# Substitutions in a minibinder against a ferroxidase from Diacronema lutheri

The target is a ferroxidase from Diacronema lutheri, and the sequence used here may be one domain of the protein. The binding site lies across a face of β-strands and their neighbouring loops and helical turns. It offers a mixture of nonpolar patches, polar groups and charge.

Target sequence: MLLARLTSHAVRAPRGAGRARLLAAGSTGADGTSAGELEMHKYHAVANRTLESLQERMEAMIDEGDDDGSDVDFSGDVLNLTLSGHGTFVLNKQAPNKQIWLSSPVSGPQRYDLDVGCLDWLNTRDGAPLGAVLSRDIAQLTKREVRFDVRQAVEDAWRS

Starting binder, 63 residues in two helices joined by a loop: GKTLEEILQELERGYLITVSAVLKNGKTAPTVTDLRMLRNLRIARDEHERDVRFHIEAAEAAQ

Folding the sequences together gives this model.
Amino acid sequence: MLLARLTSHAVRAPRGAGRARLLAAGSTGADGTSAGELEMHKYHAVANRTLESLQERMEAMIDEGDDDGSDVDFSGDVLNLTLSGHGTFVLNKQAPNKQIWLSSPVSGPQRYDLDVGCLDWLNTRDGAPLGAVLSRDIAQLTKREVRFDVRQAVEDAWRS
Amino acid sequence: GKTLEEILQELERGYLITVSAVLKNGKTAPTVTDLRMLRNLRIARDEHERDVRFHIEAAEAAQ
């Protein structure tokens, strides 16, 4: 409303304001109320194991009956699943936020926090598990029912 | 441990990956929020690079 922008020249966000918000946004990525602060080395261990587990499942899916144009690549902390004729799923580690980010050709960009209470990657907006979203979107595109439940990989890495 | 430069690079890289994936898939446009974040991170890196350059020049002048 105009009152909130009454002095637009005086209330315009300075160019540094985005920088300050970026730093603040990184301070409580796990909602601060979880079972304690997640250490960076633990984040990396769990995130790496998660993406490696997903890579293995995706490779198995492609090998079992998919076509010549589909591919899985995991390098540089980025996991790419290209489904021929359907699009590319991209998952990457977003270490400053201690998150995994997903870009789905079906549901678009999403961000996942590690929930230490249930040991799973949960969507920041609605709490949906990462593996369930991958299964849903891949089933929508390919009609194949493939499970991407990563809880065991998360638990194994968490306890190591 | 990480420098401000390393943190800014990691943040920017994540948003670049997201925007690039959205564009490659071609089914939706990147969000204004993500594009604005990329722009702001680039500005922050440019400001940081200028600050570092200024301090290097000041230190060399003091020799």
């Amino acid at each position: 409303m105009l009152l909130a922008r009454l002095t637009s020249h005086a209330v315009r966000a300075p160019r540094g304001a985005g920088r300050a918000r970026l730093l603040a946004a990184g301070s409580t990525g796990a909602d601060g109320t979880s079972a304690g602060e997640l250490e960076m080395h633990k984040y990396h261990a769990v995130a790496n194991r998660t993406l490696e587990s997903l890579q293995e499942r995706m490779e198995a899916m492609i090998d079992e009956g998919d076509d010549d144009g589909s591919d899985v690549d995991f390098s540089g902390d980025v996991l790419n699943l290209t489904l021929s004729g359907h699009g590319t799923f991209v998952l990457n580690k977003q270490a400053p936020n201690k998150q995994i980010w997903l870009s789905s050709p079906v549901s678009g960009p999403q961000r996942y926090d590690l929930d230490v209470g249930c040991l799973d990657w949960l969507n920041t907006r609605d709490g949906a598990p990462l593996g369930a979203v991958l299964s849903r979107d891949i089933a929508q595109l390919t009609k194949r029912e493939v499970r991407f439940d990563v809880r065991q990989a998360v638990e194994d890495a968490w306890r190591s | 441990g990480k420098t401000l430069e390393e943190i800014l690079q990691e943040l920017e890289r994540g948003y670049l990956i997201t925007v690039s994936a959205v564009l490659k898939n071609g089914k939706t446009a990147p969000t204004v929020t993500d594009l604005r974040m990329l722009r702001n991170l680039r500005i922050a890196r440019d400001e940081h690079e200028r600050d570092v350059r200024f301090h290097i020049e000041a230190a060399e002048a003091a020799q």

All structures and binding effects described here are computed, and none has been measured. Each candidate carries a few substitutions in the binder and is compared with the working design, the best one up to that point. Residues belong to the binder unless marked as the target's.

## T18E + K24Y + E47T

In the first helix, T18 rests against target P109 and K24 grazes target T88. E47, in the second helix, has no stable partner. The modelled interface deteriorates sharply, and the candidate cannot be placed with confidence. A carboxylate beside a nonpolar proline ring may be costly, although the other substitutions could contribute.

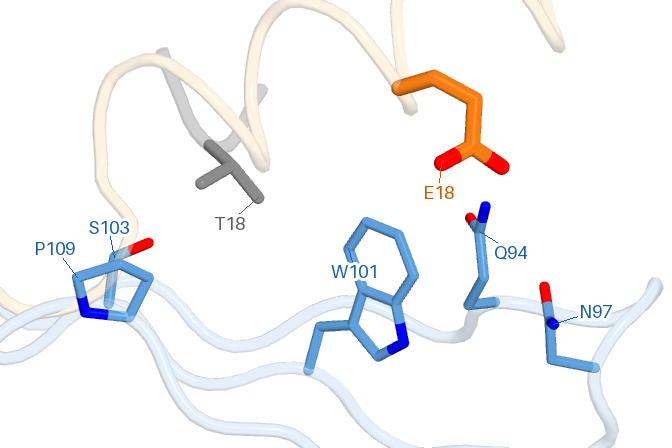
T18E overlaid on the earlier pose near target W101, S103 and P109, with the old side chain gray, the new one orange and target residues blue. The close-ups each come from a single predicted structure, whose polar contacts are dashed; the description keeps to bonds found in a majority of the models.

## K24H + E49I

K24 only brushes target T88, and E49 in the second helix makes no lasting contact. Replacing them causes a large deterioration in the modelled interface. The binder adopts a different pose, in which neither H24 nor I49 engages the target. The contacts do not explain the loss.

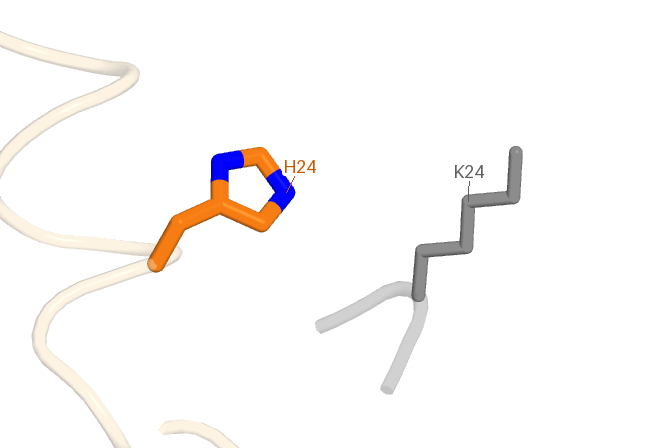
K24H with the old binder laid onto the new pose, where no target residue is near enough to draw.

## I7R + V22I + N25S

All three positions are in the first helix. I7 skims target P96, V22 lies against target P109, and N25 hydrogen-bonds to the backbone of target T88 while packing against target P105. The modelled interface deteriorates greatly, leaving no reliable pose. Serine may be too short to reproduce the asparagine's hydrogen bond, and arginine brings charge toward a nonpolar ring.

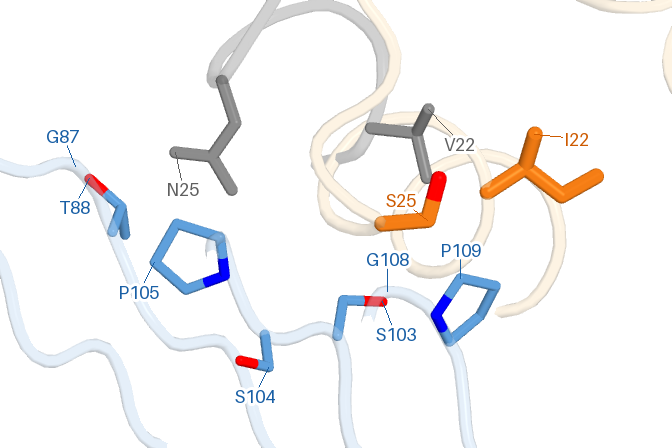
N25S and V22I overlaid on the earlier pose, with target T88, P105 and P109.

## R13L + G14T + K24E

R13 donates a hydrogen bond to the backbone of target G76. G14 lies lightly against target N92, Q94 and W101, and K24 against target T88. A steep deterioration follows, and the model finds no convincing placement. Leucine's side chain cannot donate that bond, and threonine may crowd the strands where glycine takes up little room.

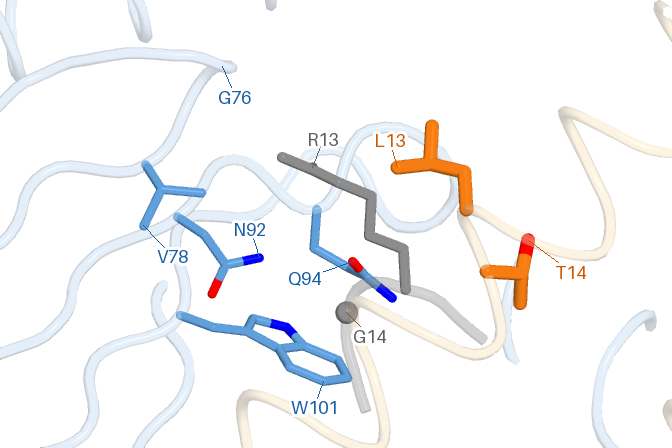
G14T and R13L overlaid on the earlier pose, with target G76, N92, Q94 and W101.

## G14H + A21Y

These small residues face the strands from the first helix, G14 near target N92, Q94 and W101, and A21 against target V90. With rings in their place, the modelled interface deteriorates severely and the pose becomes uncertain. The likely reason is steric, since either ring could hold the helix away from the sheet.

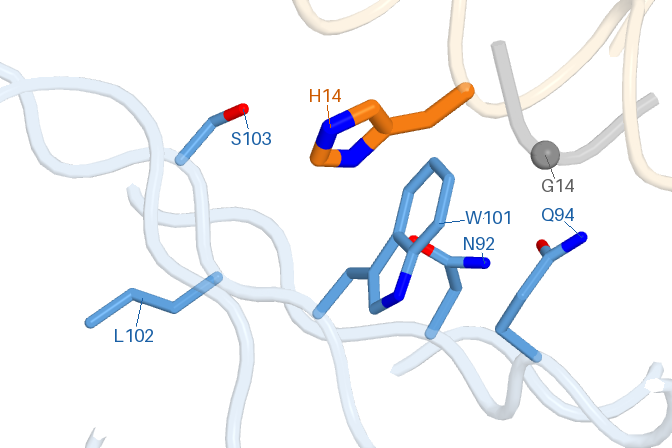
G14H with target N92, Q94, W101 and S103.

## R13E + K27E + D34E

R13 and K27 hydrogen-bond to the backbone of target G76 and H86, respectively, while D34 forms a salt bridge with target R111. Here the modelled interface deteriorates heavily, with no dependable pose. D34E preserves its charge, but the other substitutions turn hydrogen-bond donors into acceptors, which would be poor partners for backbone carbonyls.

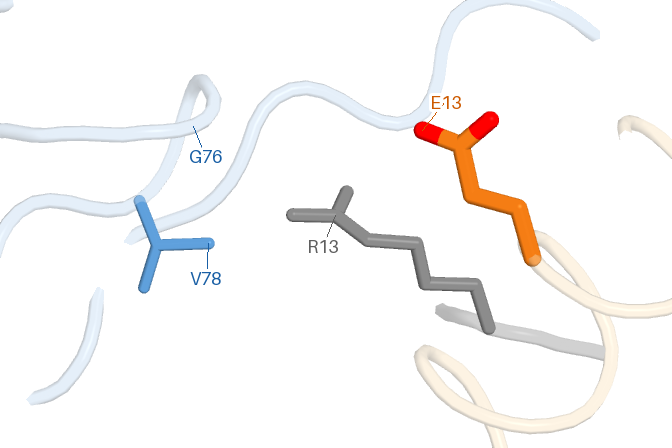
R13E overlaid on the earlier pose, with target G76 and V78.

## L4H + Y15V + I17L

Along the first helix, L4 has no regular contact, Y15 packs against target W101, and I17 against target N92. The result is a large deterioration of the modelled interface, with a shift in pose. H4 remains unengaged, V15 still meets target W101, and L17 reaches target V78 as well as N92. The smaller valine may cover the tryptophan less well, but the contacts alone give no clear cause.

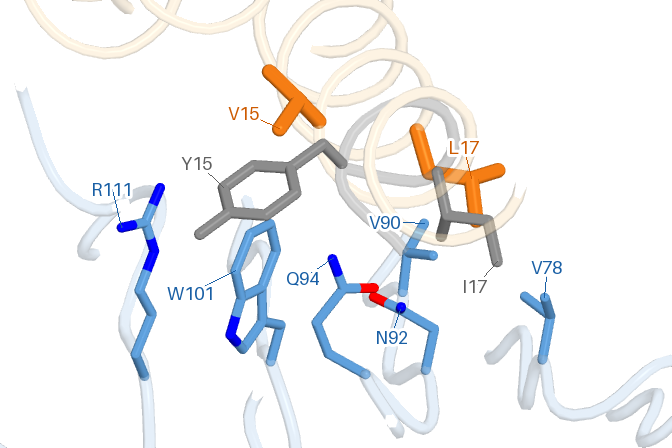
Y15V and I17L with target V78, N92 and W101.

## V32F + L35E

Neither V32, in the loop, nor L35, in the second helix, is in steady contact with the target. The modelled interface improves greatly, and this candidate becomes the working design.

The binder takes a different pose, with F32 packed against target P105. Aromatic rings pair well with proline, so this contact plausibly helps. E35 has no stable target partner, but it could influence how the helices sit, and the two effects cannot be separated. In the new pose, E47 and D51 of the second helix both engage target R111.

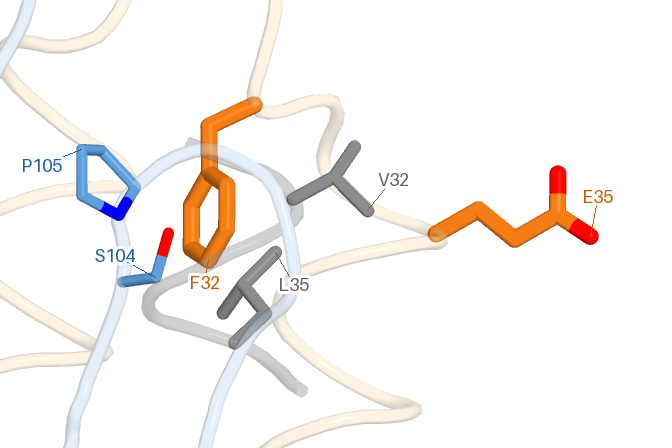
V32F and L35E with the old binder laid onto the new pose, beside target S104 and P105.

## I17K + P30A

I17 lies against target N92, and the loop residue P30 against target G85 and H86. The modelled interface deteriorates. K17 packs against target V78 and N92, and T18 gains contact with target P109, but A30 only grazes the proline's former partners. Looser loop packing, or a charge beside the valine, may outweigh the added contacts.

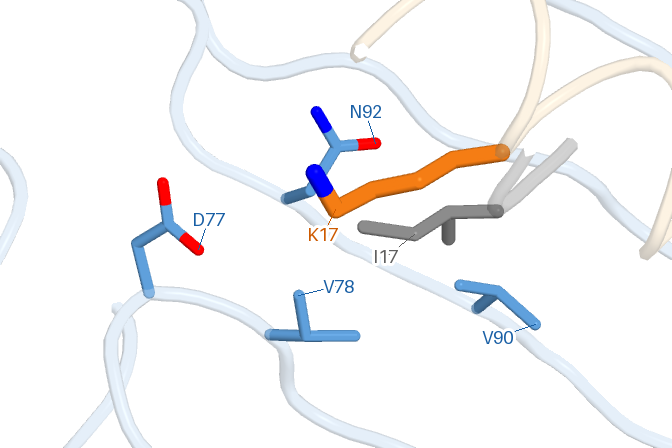
I17K with target D77, V78, V90 and N92.

## L11A + R13L + N25K

L11 covers target P96. R13 and N25 bond to the backbone of target G76 and T88, respectively, and N25 also meets target P105. This combination brings a severe deterioration, and the model cannot settle on a pose. Several supports along the first helix are probably weakened together: alanine offers less surface, leucine has no side-chain donor, and lysine may be too long for the asparagine's place.

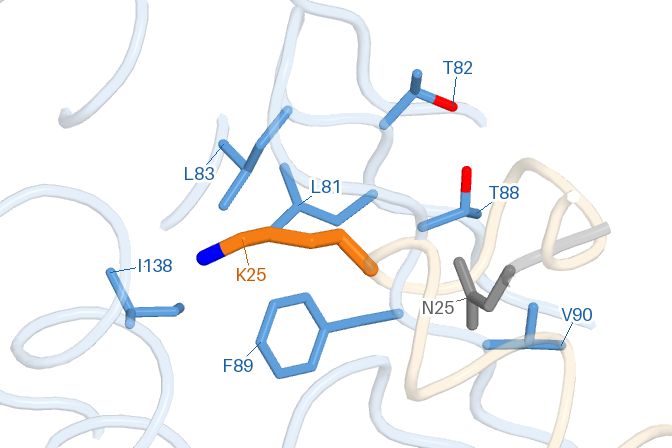
N25K overlaid on the earlier pose, with target T82, T88, F89 and V90.

## T28I + E47D + D51F

T28 sits at the end of the first helix, lightly touching target G85, H86 and G87. E47 packs against target R111 and forms salt bridges with it and target R125. D51 pairs with target R111 and hydrogen-bonds to target N97. The modelled interface deteriorates sharply and no trustworthy pose emerges. D51F is a strong suspect, because phenylalanine can make neither of the aspartate's polar interactions.

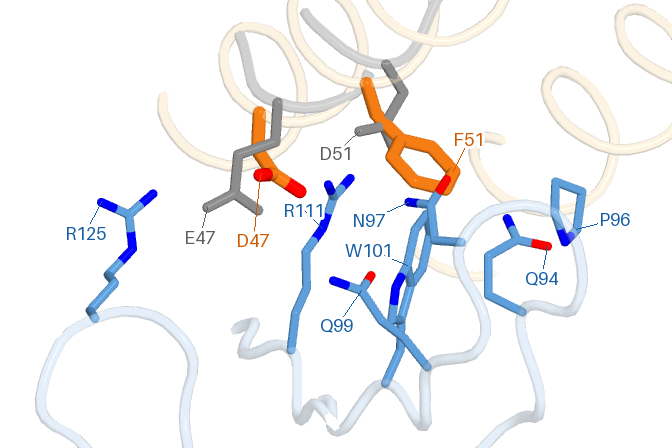
D51F and E47D overlaid on the earlier pose, with target N97, R111 and R125.

## I7W + Y15N + D51N

I7 now packs against target P96, Y15 brushes target Q94 and W101, and D51 links target N97 and R111. Again the deterioration is large, and the model gives no reliable placement. Asparagine keeps roughly the shape of aspartate but lacks the charge for a salt bridge. The bulk of W7 or the loss of the ring at position 15 could also matter.

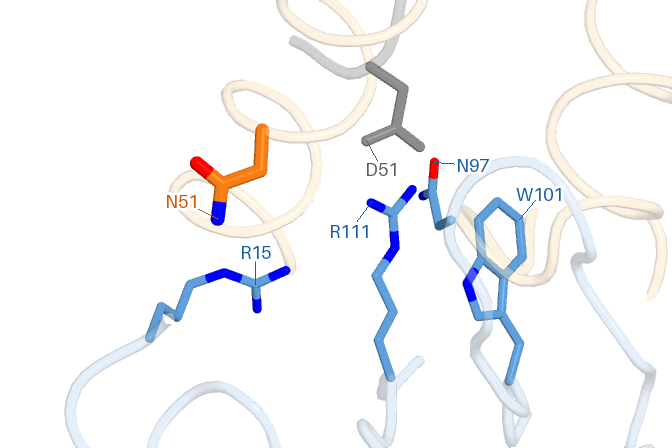
D51N overlaid on the earlier pose, with target N97, W101 and R111.

## P30S + D51H

P30 holds the loop against target G85 and H86, while D51 binds target N97 and R111. Changing both makes the modelled interface deteriorate greatly, and the pose is left in doubt. Histidine cannot supply a negative charge to the arginine, and serine may make the loop more flexible.

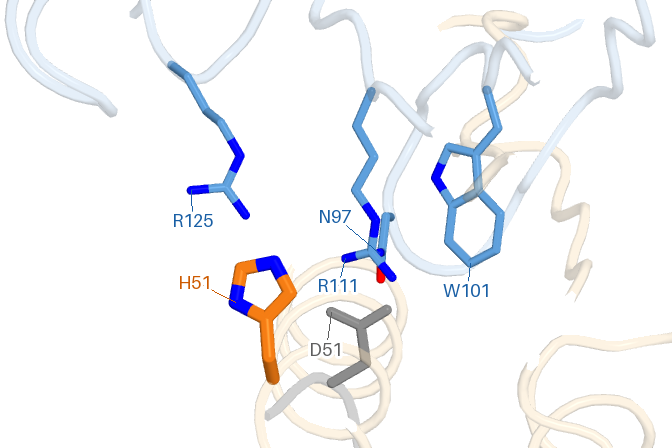
D51H overlaid on the earlier pose, with target N97, R111 and R125.

## I17N + P30S

I17 packs against target N92, and P30 against target G85 and H86. The modelled interface deteriorates, though the binder can still be placed. N17 forms a hydrogen bond with target N92, but S30 barely reaches its neighbours and F32 loses target P105. The new bond apparently does not make up for the lost packing. Because P30S also appears here, its pairing with D51H probably owed the larger loss to the histidine.

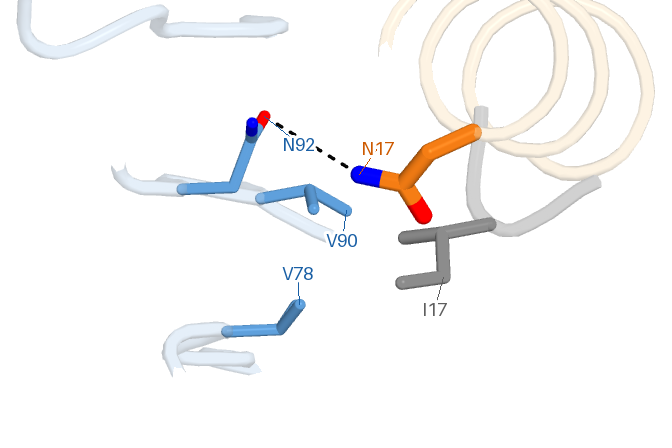
I17N with target V78, V90 and N92.

## L11D + A29L + E47S

L11 rests on target P96, the loop residue A29 skims target H86, G87 and P105, and E47 pairs with target R111 and R125. The modelled interface suffers a large deterioration, with no credible pose. Aspartate puts charge at a nonpolar contact, leucine may crowd the loop, and serine removes the charge facing the arginines. Any of these could be responsible.

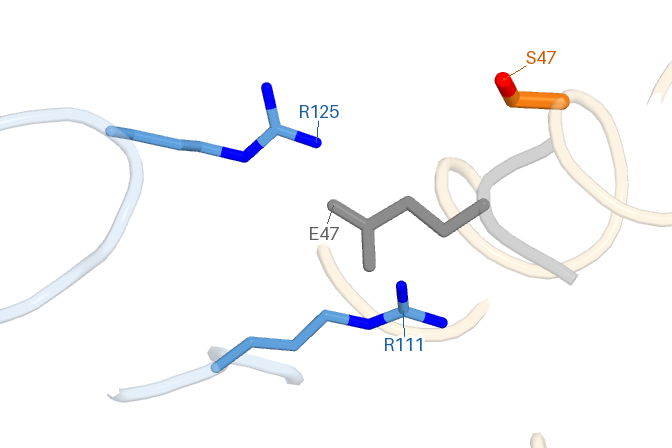
E47S overlaid on the earlier pose, with target R111 and R125.

## R13H + Y15T

R13 reaches the backbone of target G76, while Y15 has only light contact with target Q94 and W101. The modelled interface deteriorates steeply, and the binder's position becomes uncertain. Histidine can donate a hydrogen bond but may lack the reach for this one. Tyrosine could also be supporting the binder's own fold.

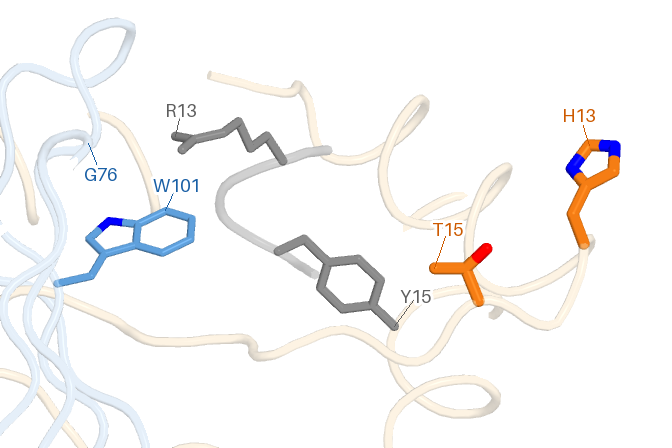
Y15T and R13H overlaid on the earlier pose, with target G76 and W101.

## L11M + E47W

L11 packs against target P96, and E47 forms salt bridges with target R111 and R125. A severe deterioration results, and the model yields no dependable pose. Methionine is a fairly conservative replacement, so suspicion falls more on tryptophan, which adds bulk and removes the negative charge.

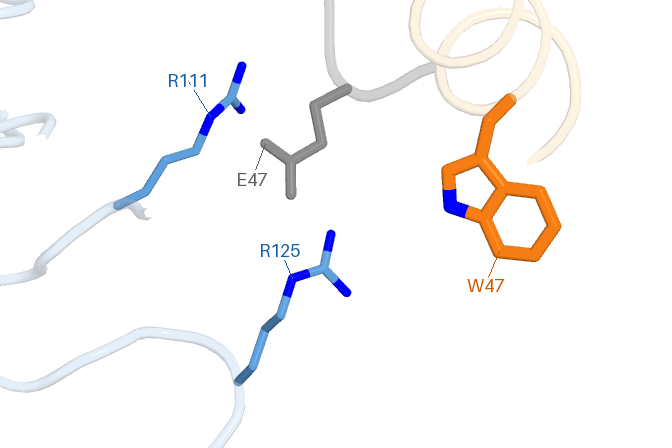
E47W overlaid on the earlier pose, with target R111 and R125.

## R36Q + N40S + E47D

All three positions are in the second helix. R36 grazes target V106, N40 lies against target P109, and E47 engages target R111 and R125. The modelled interface improves, and the candidate becomes the working design.

The pose shifts, with Q36 and S40 keeping their predecessors' contacts. D47 retains its packing and salt bridge with target R111 but no longer pairs with target R125. Shorter side chains may let the helix settle more comfortably, although no single substitution can take the credit. E47D is evidently tolerated here, which points toward D51F or T28I as the cause of the earlier loss.

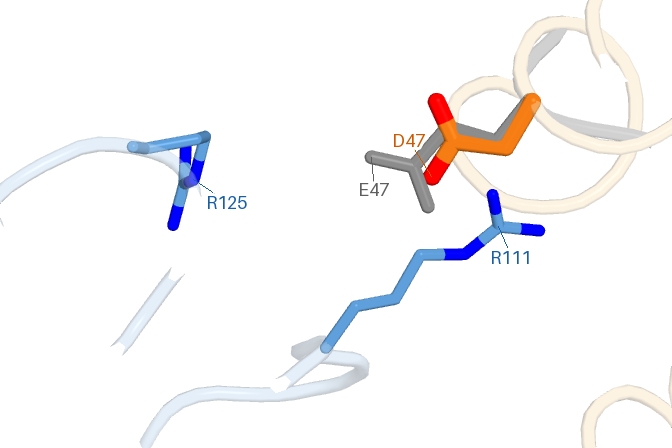
E47D with target R111 and R125.

## What the predictions favor at this site

The best design overall carries V32F + L35E + R36Q + N40S + E47D. Its modelled interface is confidently placed and greatly improved over the start.

Final sequence: GKTLEEILQELERGYLITVSAVLKNGKTAPTFTDEQMLRSLRIARDDHERDVRFHIEAAEAAQ

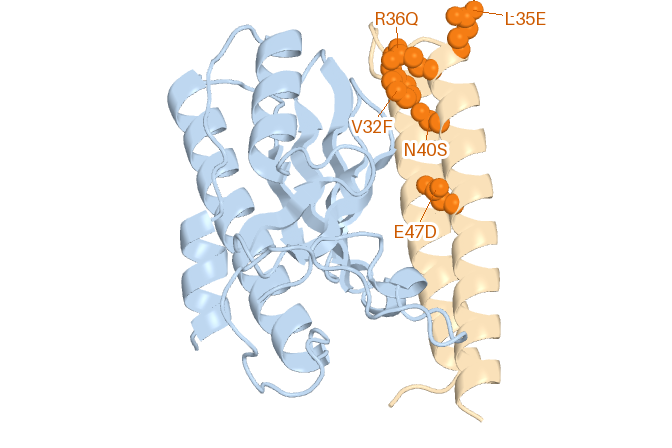
The final complex, with the target pale blue, the binder pale orange and side chains that differ from the start as orange spheres.

Since substitutions always came in groups, preferences at individual positions are inferences. The predictions favor packing against the target's prolines. I7, L11, E10 and H55 gather around target P96, F32 and N25 meet target P105, and S40 and I43 lie against target P109. Aliphatic side chains suit positions 7 and 11, an aromatic ring suits 32, and proline at 30 appears to keep the loop against target H86.

Along the first helix, the models favor small residues at 14 and 21, isoleucine at 17 against target N92, and tyrosine at 15. Hydrogen-bond donors of suitable length, R13 and N25, reach the backbone of target G76 and T88. The second helix is best served by acidic residues at 47 and 51 facing target R111, with D51 and H55 also bonding to target N97.

The predictions argue against removing either of those acids, replacing the backbone-binding donors, putting bulky groups where the first helix approaches the sheet, or trading nonpolar packing for charge.